Researcher: The target is an Imm50 family immunity protein from Actinokineospora, possibly just one domain of it, and the binder is a 77-residue minibinder.

Target: MTADLTEAISGLDLINLHWDDRGAELSVSFEGPLKRPFSPDEPDHDHVRLRLSFTGVSEFRVRGWSHIPIDSATVTQTADGVEATFTGPATSAEVTARSVELLAVSTFRLAAP

Starting design: MRRIYIRNPKNKKIRVPNFPGKEAVFRFLKDGVIVTFRDGDDEEEIIFEPKPKSILAELDEEKGELVIDYKFSDEEN

Structure prediction before any mutation:
């Protein structure tokens, strides 16, 4: 079974990943301009932050990393686990894990530099 | 291939210069973590035995570097 997460993740940048030994948990964070399907938490919020949580993670691969937005995102789930793929013009990332969930979605106002 | 073993665990950062155009593979094993970097035909591995408590990886876009911040304890050395 394959799930297409492109609507949620397209247009967002891959920001970081955080692995914690205590649950073999990998959090992968994305940020970018507010877009559908998200609604702002406050009227003046213009950016969204999304975090996926992978449990039982065995591998994370990234080829080329930049703050150019992701184009597509898919999750393939089998009896053996999940494989997630995030692809953009300058970034290709893959996660192999037992499971995945959407941990958090929030919005914020980007401060001027 | 070059291998670097981290066996005297302190909280530290690793910076991988010129990361756009390179590949990194993190393998999370039962007894350790292995991070493999590939730059064309060149490969380098960093081997954590024992495992750190946490790893944070992010791109320092200004410098074009992959930054790997790993922690073995909550206190700074």
């Amino acid at each position: 079974m394959t799930a297409d997460l492109t609507e949620a993740i397209s247009g967002l940048d891959l920001i970081n990943l955080h692995w914690d030994d205590r649950g073999a948990e990998l959090s992968v964070s994305f940020e970018g301009p507010l877009k559908r399907p998200f609604s702002p938490d406050e009227p003046d919020h213009d950016h969204v932050r999304l975090r996926l949580s992978f449990t039982g993670v065995s591998e994370f691969r990234v080829r080329g990393w930049s703050h150019i937005p992701i184009d597509s995102a898919t999750v393939t789930q089998t009896a053996d686990g999940v494989e997630a793929t995030f692809t953009g013009p300058a970034t290709s990332a893959e996660v192999t894990a037992r499971s995945v969930e959407l941990l958090a979605v929030s919005t914020f106002r980007l401060a001027a530099p | 291939m070059r291998r670097i073993y981290i066996r005297n665990p302190k909280n530290k950062k690793i910076r991988v210069p010129n990361f756009p155009g390179k590949e990194a593979v993190f393998r999370f094993l039962k007894d350790g973590v292995i991070v493999t970097f590939r730059d064309g035909d060149d490969e380098e591995e960093i081997i954590f035995e024992p495992k750190p408590k946490s790893i944070l990886a992010e791109l320092d876009e200004e410098k074009g570097e992959l930054v790997i911040d790993y922690k073995f304890s909550d206190e700074e050395n």

How does the binder sit?

Modeller: All structures and outcomes here are predictions, with no measured affinities behind them. Binder strand 3 makes backbone hydrogen bonds along the target's Ser58 to Gly64, and strand 6 does likewise along its Leu17 to Asp21. Hydrophobic binder side chains meet the target's Trp19, Phe60 and Trp65. Each mutant is built from and compared with the incumbent, the best design so far.

Researcher: What do the binder substitutions F28L, A57V, E58S and L59F do?

Modeller: Together they are expected to help, making this mutant the incumbent. Leu28 on strand 3 trades contact with the target's Glu59 for Phe60, which Val57 on strand 6 also reaches. Ser58 only grazes the target, while Phe59 keeps target Trp65 but loses Ser66. Binder Glu23 adds a salt bridge to target Arg63. Fuller burial of Phe60 may explain the gain, though no substitution is isolated.

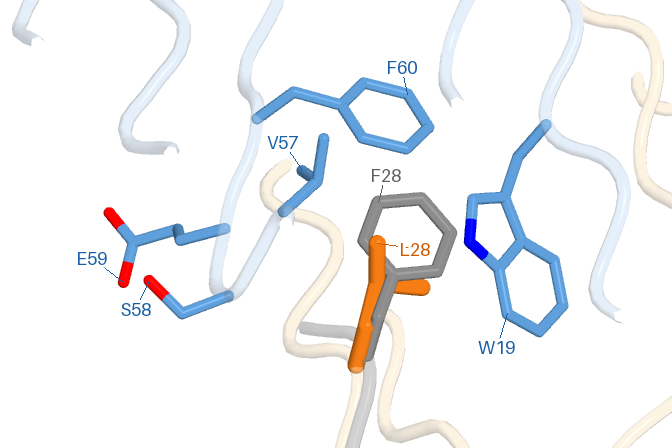
F28L beside target Trp19 and Phe60, with the old side chain gray, the new one orange and the target blue. These views use one predicted model apiece and draw its polar contacts as dashes; some don't hold up in repeat predictions, and the text doesn't count them.

Researcher: What about V25T, I55V, V57A and L66T?

Modeller: They are expected to hurt badly, and the binder cannot be placed reliably. The old side chains touched the target's Glu59 and Arg61, Trp19, Leu17 and Phe60, and Trp65, respectively. Each replacement is smaller or more polar, which probably thins the hydrophobic contact.

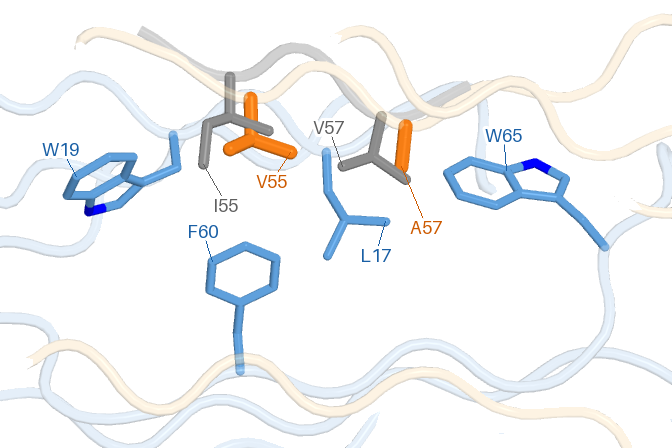
V57A and I55V with target Leu17, Trp19, Phe60 and Trp65.

Researcher: And E23Q, F26H, E61D and L66H?

Modeller: This set is expected to hurt. On strand 3, Gln23 offers a hydrogen bond to target Arg61 in place of salt bridges to Arg61 and Arg63. His26 and Asp61 keep their partners, and His66 adds contact with target Val62 and Gly64, but binder Phe19 leaves the interface. Lost charge and polar rings beside hydrophobic residues could both contribute.

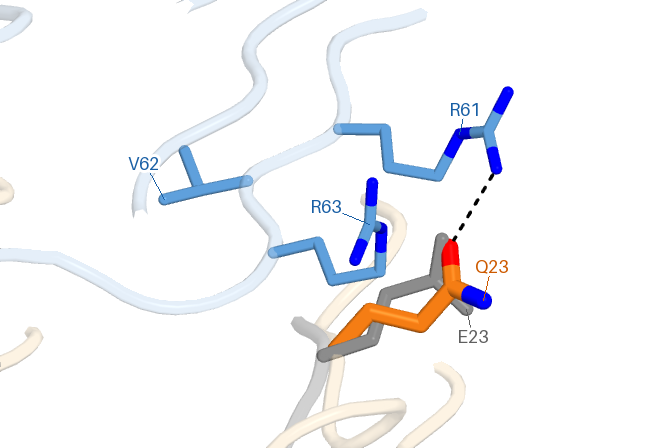
E23Q with target Arg61, Val62 and Arg63.

Researcher: How do K22E and L56F fare?

Modeller: Expect them to hurt. Loop position 22 keeps its backbone bond to target Gly64, and Phe56 lies against target Asn16 and His18 as leucine did. The contacts leave the decline unexplained.

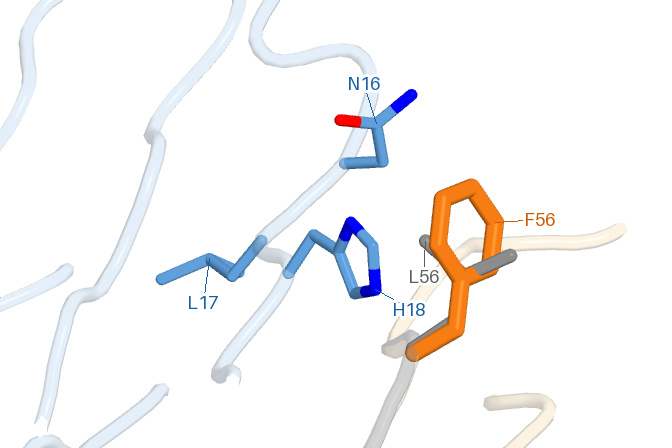
L56F with target Asn16, Leu17 and His18.

Researcher: Take F26Y with I55M.

Modeller: The pair is expected to hurt. Tyr26 still meets target Phe60, and Met55 still meets target Trp19, with backbone bonds intact. Partners alone don't explain it, but a hydroxyl may be costly to bury, and flexible methionine may fit less firmly than isoleucine.

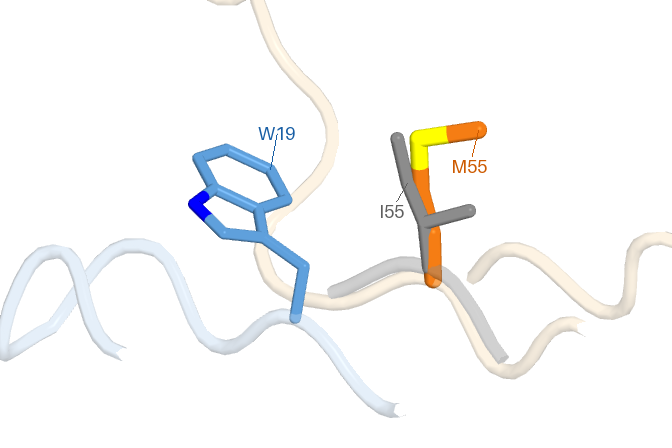
I55M beside target Trp19.

Researcher: What comes of K22L, I55L, L56V and V57L?

Modeller: These are expected to hurt. The first three keep their partners, but Leu57's side chain moves from the target's Leu17 and Phe60 to Val62 and Trp65, and binder Phe19 loses its contacts there. The longer leucine may be crowding it out.

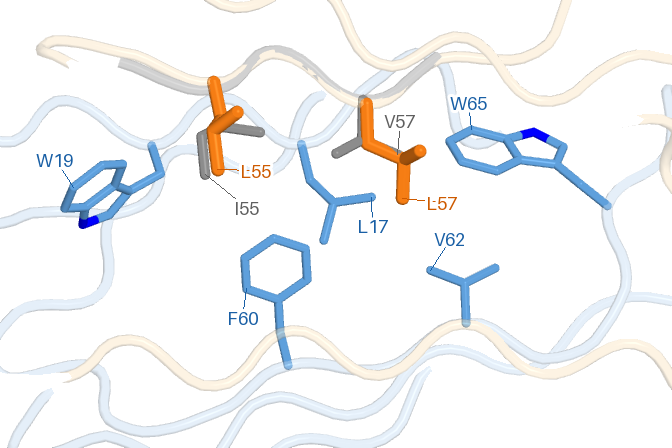
V57L and I55L with target Leu17, Trp19, Phe60, Val62 and Trp65.

Researcher: Suppose we have E23F, K53N, I55M and V57I.

Modeller: That mutant is expected to hurt severely. Phe23 lies along the target's Arg61, Val62 and Arg63 but cannot form salt bridges. On strand 6, Asn53, Met55 and Ile57 preserve the old contacts, so the missing negative charge is the most visible suspect.

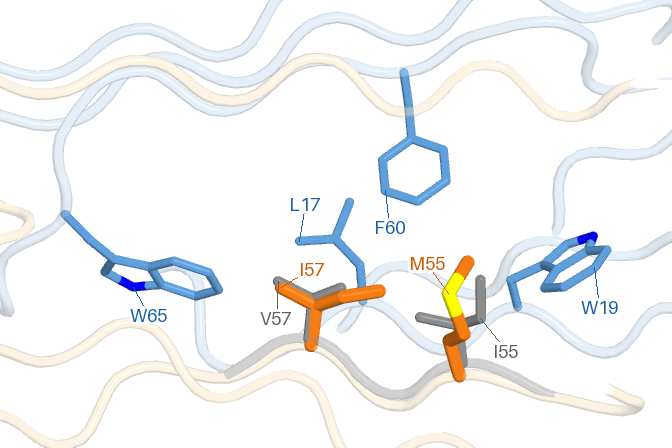
V57I and I55M with target Leu17, Trp19, Phe60 and Trp65.

Researcher: And K22F with A24E?

Modeller: They are expected to hurt. Their backbone bonds to target Gly64 and Val62 survive, but binder Phe19 withdraws as its neighbour Asn18 meets target Trp65. The loop seems to shift, swapping an aromatic contact for a polar one.

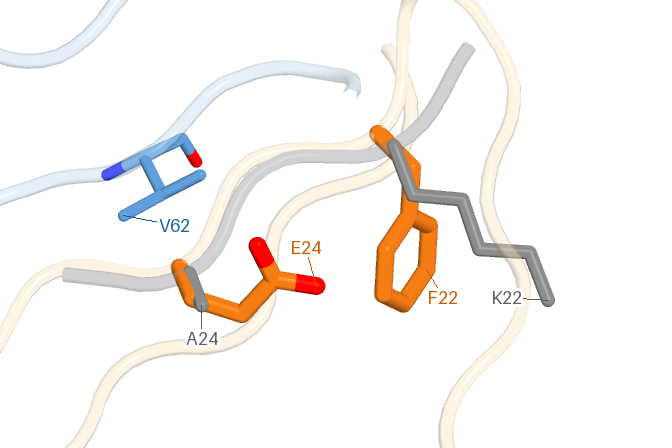
K22F and A24E near target Val62.

Researcher: What happens with F19N, F26L, V57I and E61V?

Modeller: They are expected to hurt a great deal. Asn19 merely brushes target Gly64, where phenylalanine also covered Val62 and Trp65. Leu26 keeps target Phe60, but Ile57 and binder Leu28 lose it. Val61 cannot hydrogen-bond to target His67 as glutamate did. These losses probably add up.

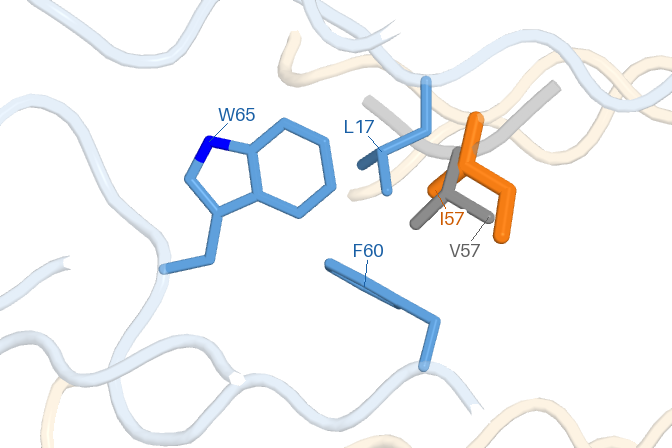
V57I with target Leu17, Phe60 and Trp65.

Researcher: How about K22Y and D74I?

Modeller: Both together are expected to hurt. Tyr22 retains the backbone bond to target Gly64, and Ile74, in a loop previously without steady contact, touches the target's Arg22. Nothing in those contacts accounts for the drop.

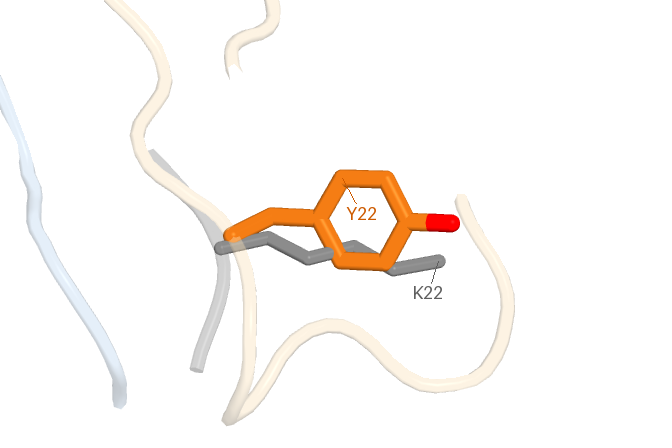
K22Y, with no target residue close enough to draw.

Researcher: Consider L28K, I55T, S58M and L66Y.

Modeller: The combination is expected to hurt heavily, leaving no dependable binding arrangement. Leu28 and Ile55 both lay against target Trp19, Ser58 was peripheral, and Leu66 touched target Trp65. Charged lysine and polar threonine plausibly suit the Trp19 surface poorly.

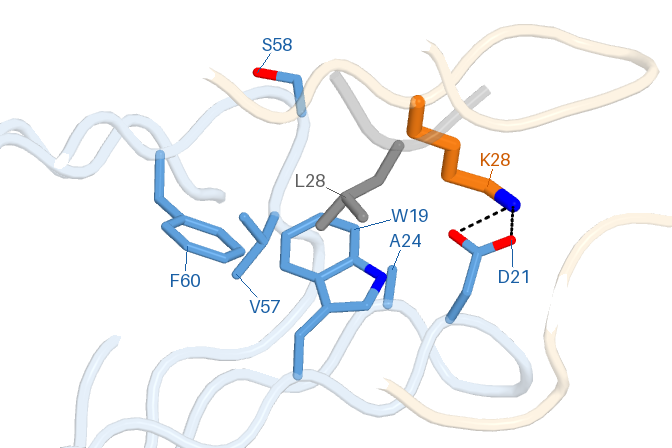
L28K among target residues including Trp19, Val57, Ser58 and Phe60.

Researcher: What do E23D, R27S, L56Y and V57I bring?

Modeller: They are expected to hurt. Asp23 keeps the salt bridge to target Arg61 but not Arg63, perhaps because it is shorter. Ser27 scarcely reaches target Glu59, which arginine lay against. Tyr56 gains a hydrogen bond to target Asn16 and Ile57 adds target Trp65, apparently without compensating.

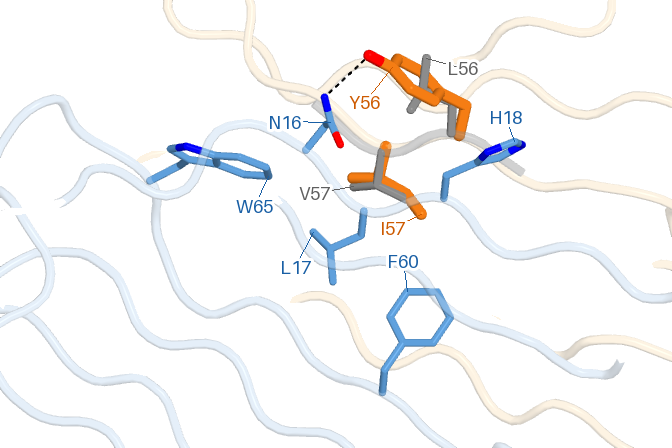
V57I and L56Y with target Asn16, Leu17, His18, Phe60 and Trp65.

Researcher: And P20W, E23Y, K53A and D74Q?

Modeller: Expect these to hurt substantially. Tyr23 touches target Arg63, but the salt bridges are gone, a likely cost. Trp20 only skims target Trp65, much as proline did, while binder Phe19 loses that contact. Ala53 keeps its backbone bond to target Asp21, and Gln74 has no steady partner.

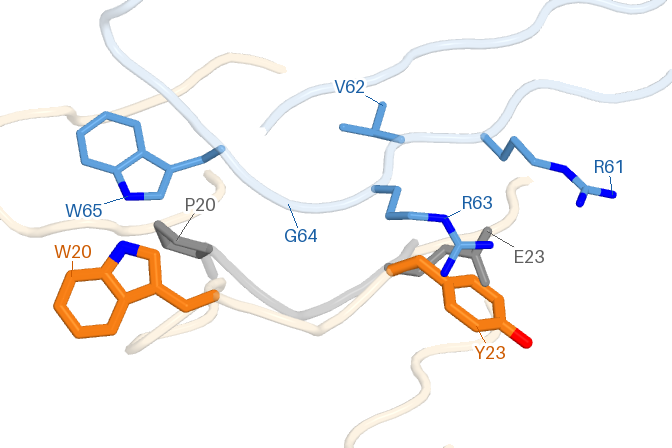
E23Y and P20W with target Arg61 through Trp65.

Researcher: What of F19L with L66F?

Modeller: This mutant is expected to hurt. Leu19 gives up the target's Val62 and Trp65 and hardly reaches Gly64. Phe66, on strand 7, spreads from Trp65 across all three. A ring supplied from there seems a poor replacement for the loop's own.

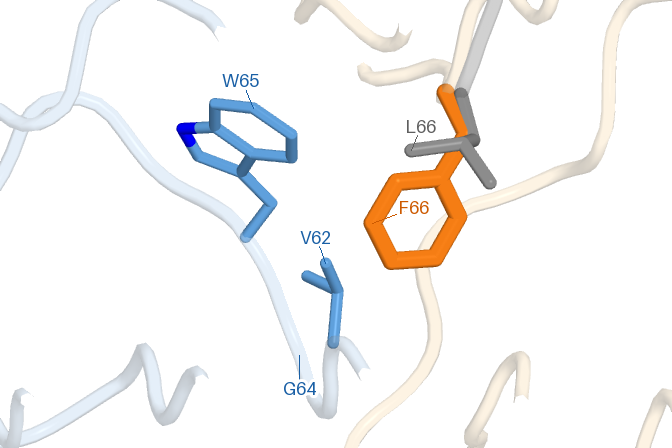
L66F with target Val62, Gly64 and Trp65.

Researcher: How does F26L with L28N compare?

Modeller: It is expected to hurt. Leu26 keeps target Phe60 and adds Trp19. Asn28 hydrogen-bonds to the backbone of target Val57 but loses Phe60, and binder Lys51 loses its salt bridge to target Asp21. The new hydrogen bond may not repay placing an amide among hydrophobic residues.

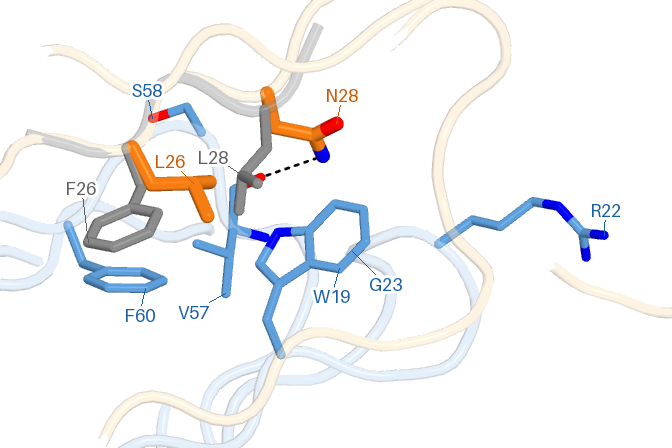
L28N and F26L with target residues including Trp19, Val57, Ser58 and Phe60.

Researcher: And E23M with R27Y?

Modeller: They are expected to hurt sharply. Met23 still touches target Arg63 but forfeits the salt bridges, while Tyr27 rests against target Glu59 as arginine did. Both remove a charge that complements the target, though only position 23 shows a lost interaction.

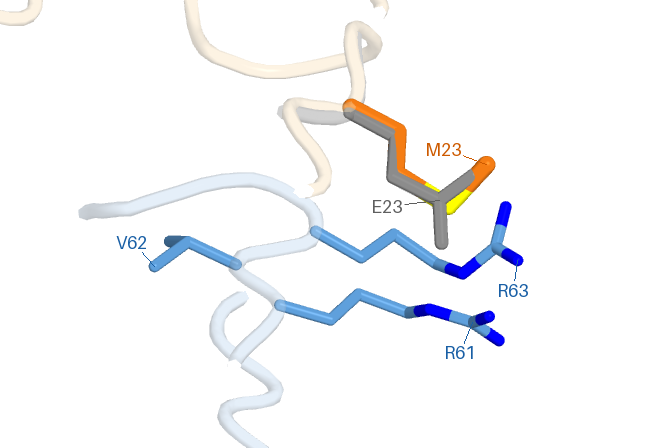
E23M with target Arg61, Val62 and Arg63.

Researcher: What do N8E and F72Y do?

Modeller: They are expected to help, and the mutant becomes the incumbent. Neither loop position touches the target steadily, before or after, so contacts give no explanation. An effect on the binder's own fold is possible but speculative.

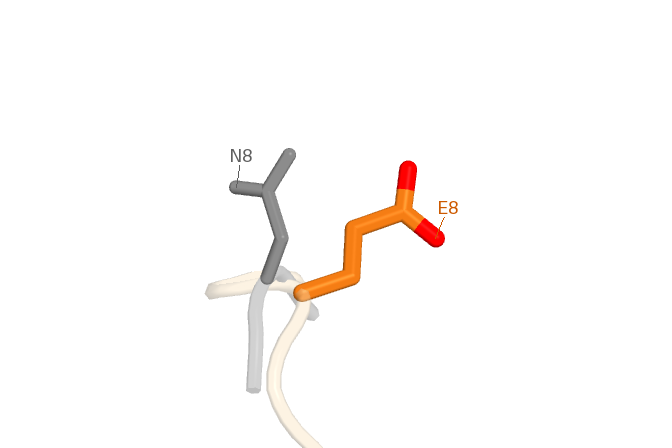
N8E, with no target residue near enough to draw.

Researcher: Take F26R, K53N, I55P and F59V.

Modeller: These are expected to hurt greatly, with no trustworthy placement of the binder. Proline lacks the amide hydrogen for strand pairing where Ile55 bonded to target Trp19. Arg26 brings charge where phenylalanine met target Phe60, and Val59 offers less surface to target Trp65. Any could be responsible; Lys53 contacted target Asp21 only through its backbone.

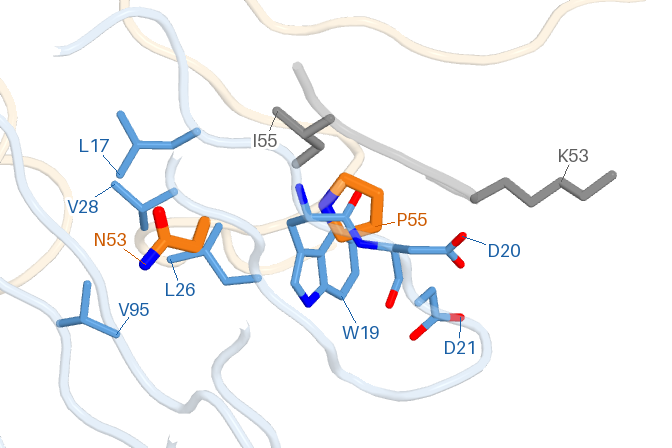
I55P and K53N overlaid on the incumbent's pose, with target residues including Leu17, Trp19, Asp20 and Asp21.

Researcher: What about R27Y with E61H?

Modeller: They are expected to make little difference, so the incumbent stays. Tyr27 keeps target Glu59. His61 loses the hydrogen bond to target His67 but touches both it and Ser66. Since R27Y is tolerated here, E23M probably drove the earlier decline of that pair.

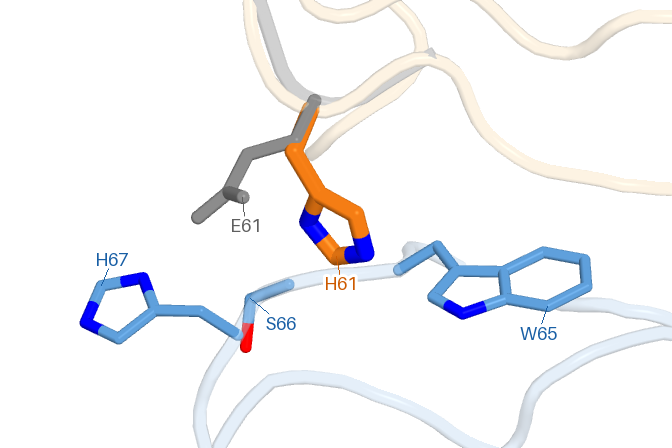
E61H with target Trp65, Ser66 and His67.

Researcher: Which design is best overall?

Modeller: The one carrying F28L, A57V, E58S, L59F, N8E and F72Y. It is predicted to bind better than the start, with a confidently modelled interface.

Final design: MRRIYIREPKNKKIRVPNFPGKEAVFRLLKDGVIVTFRDGDDEEEIIFEPKPKSILVSFDEEKGELVIDYKYSDEEN

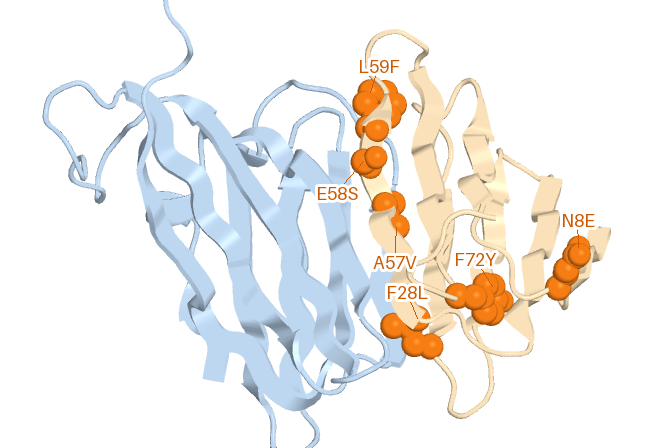
The final complex, target pale blue and binder pale orange, with side chains that differ from the start as orange spheres.

Researcher: So what does this target want from a binder?

Modeller: The predictions favor two backbone-paired strands with closely fitted hydrophobic side chains. Binder Phe26, Leu28, Ile55 and Val57 cover the target's Leu17, Trp19 and Phe60, while binder Phe19, Phe59 and Leu66 gather around its Trp65. Binder position 23 favors glutamate, which reaches both target Arg61 and Arg63, and binder Lys51 pairs with target Asp21. Positions 27 and 61 appear more forgiving.

Most substitutions came in groups, so individual preferences are inferences. With that caution, the predictions favor keeping Lys22 and avoiding an uncharged residue at 23, polar or charged side chains in the hydrophobic patch, proline in a pairing strand, anything larger than valine at 57, and changes that dislodge Phe19.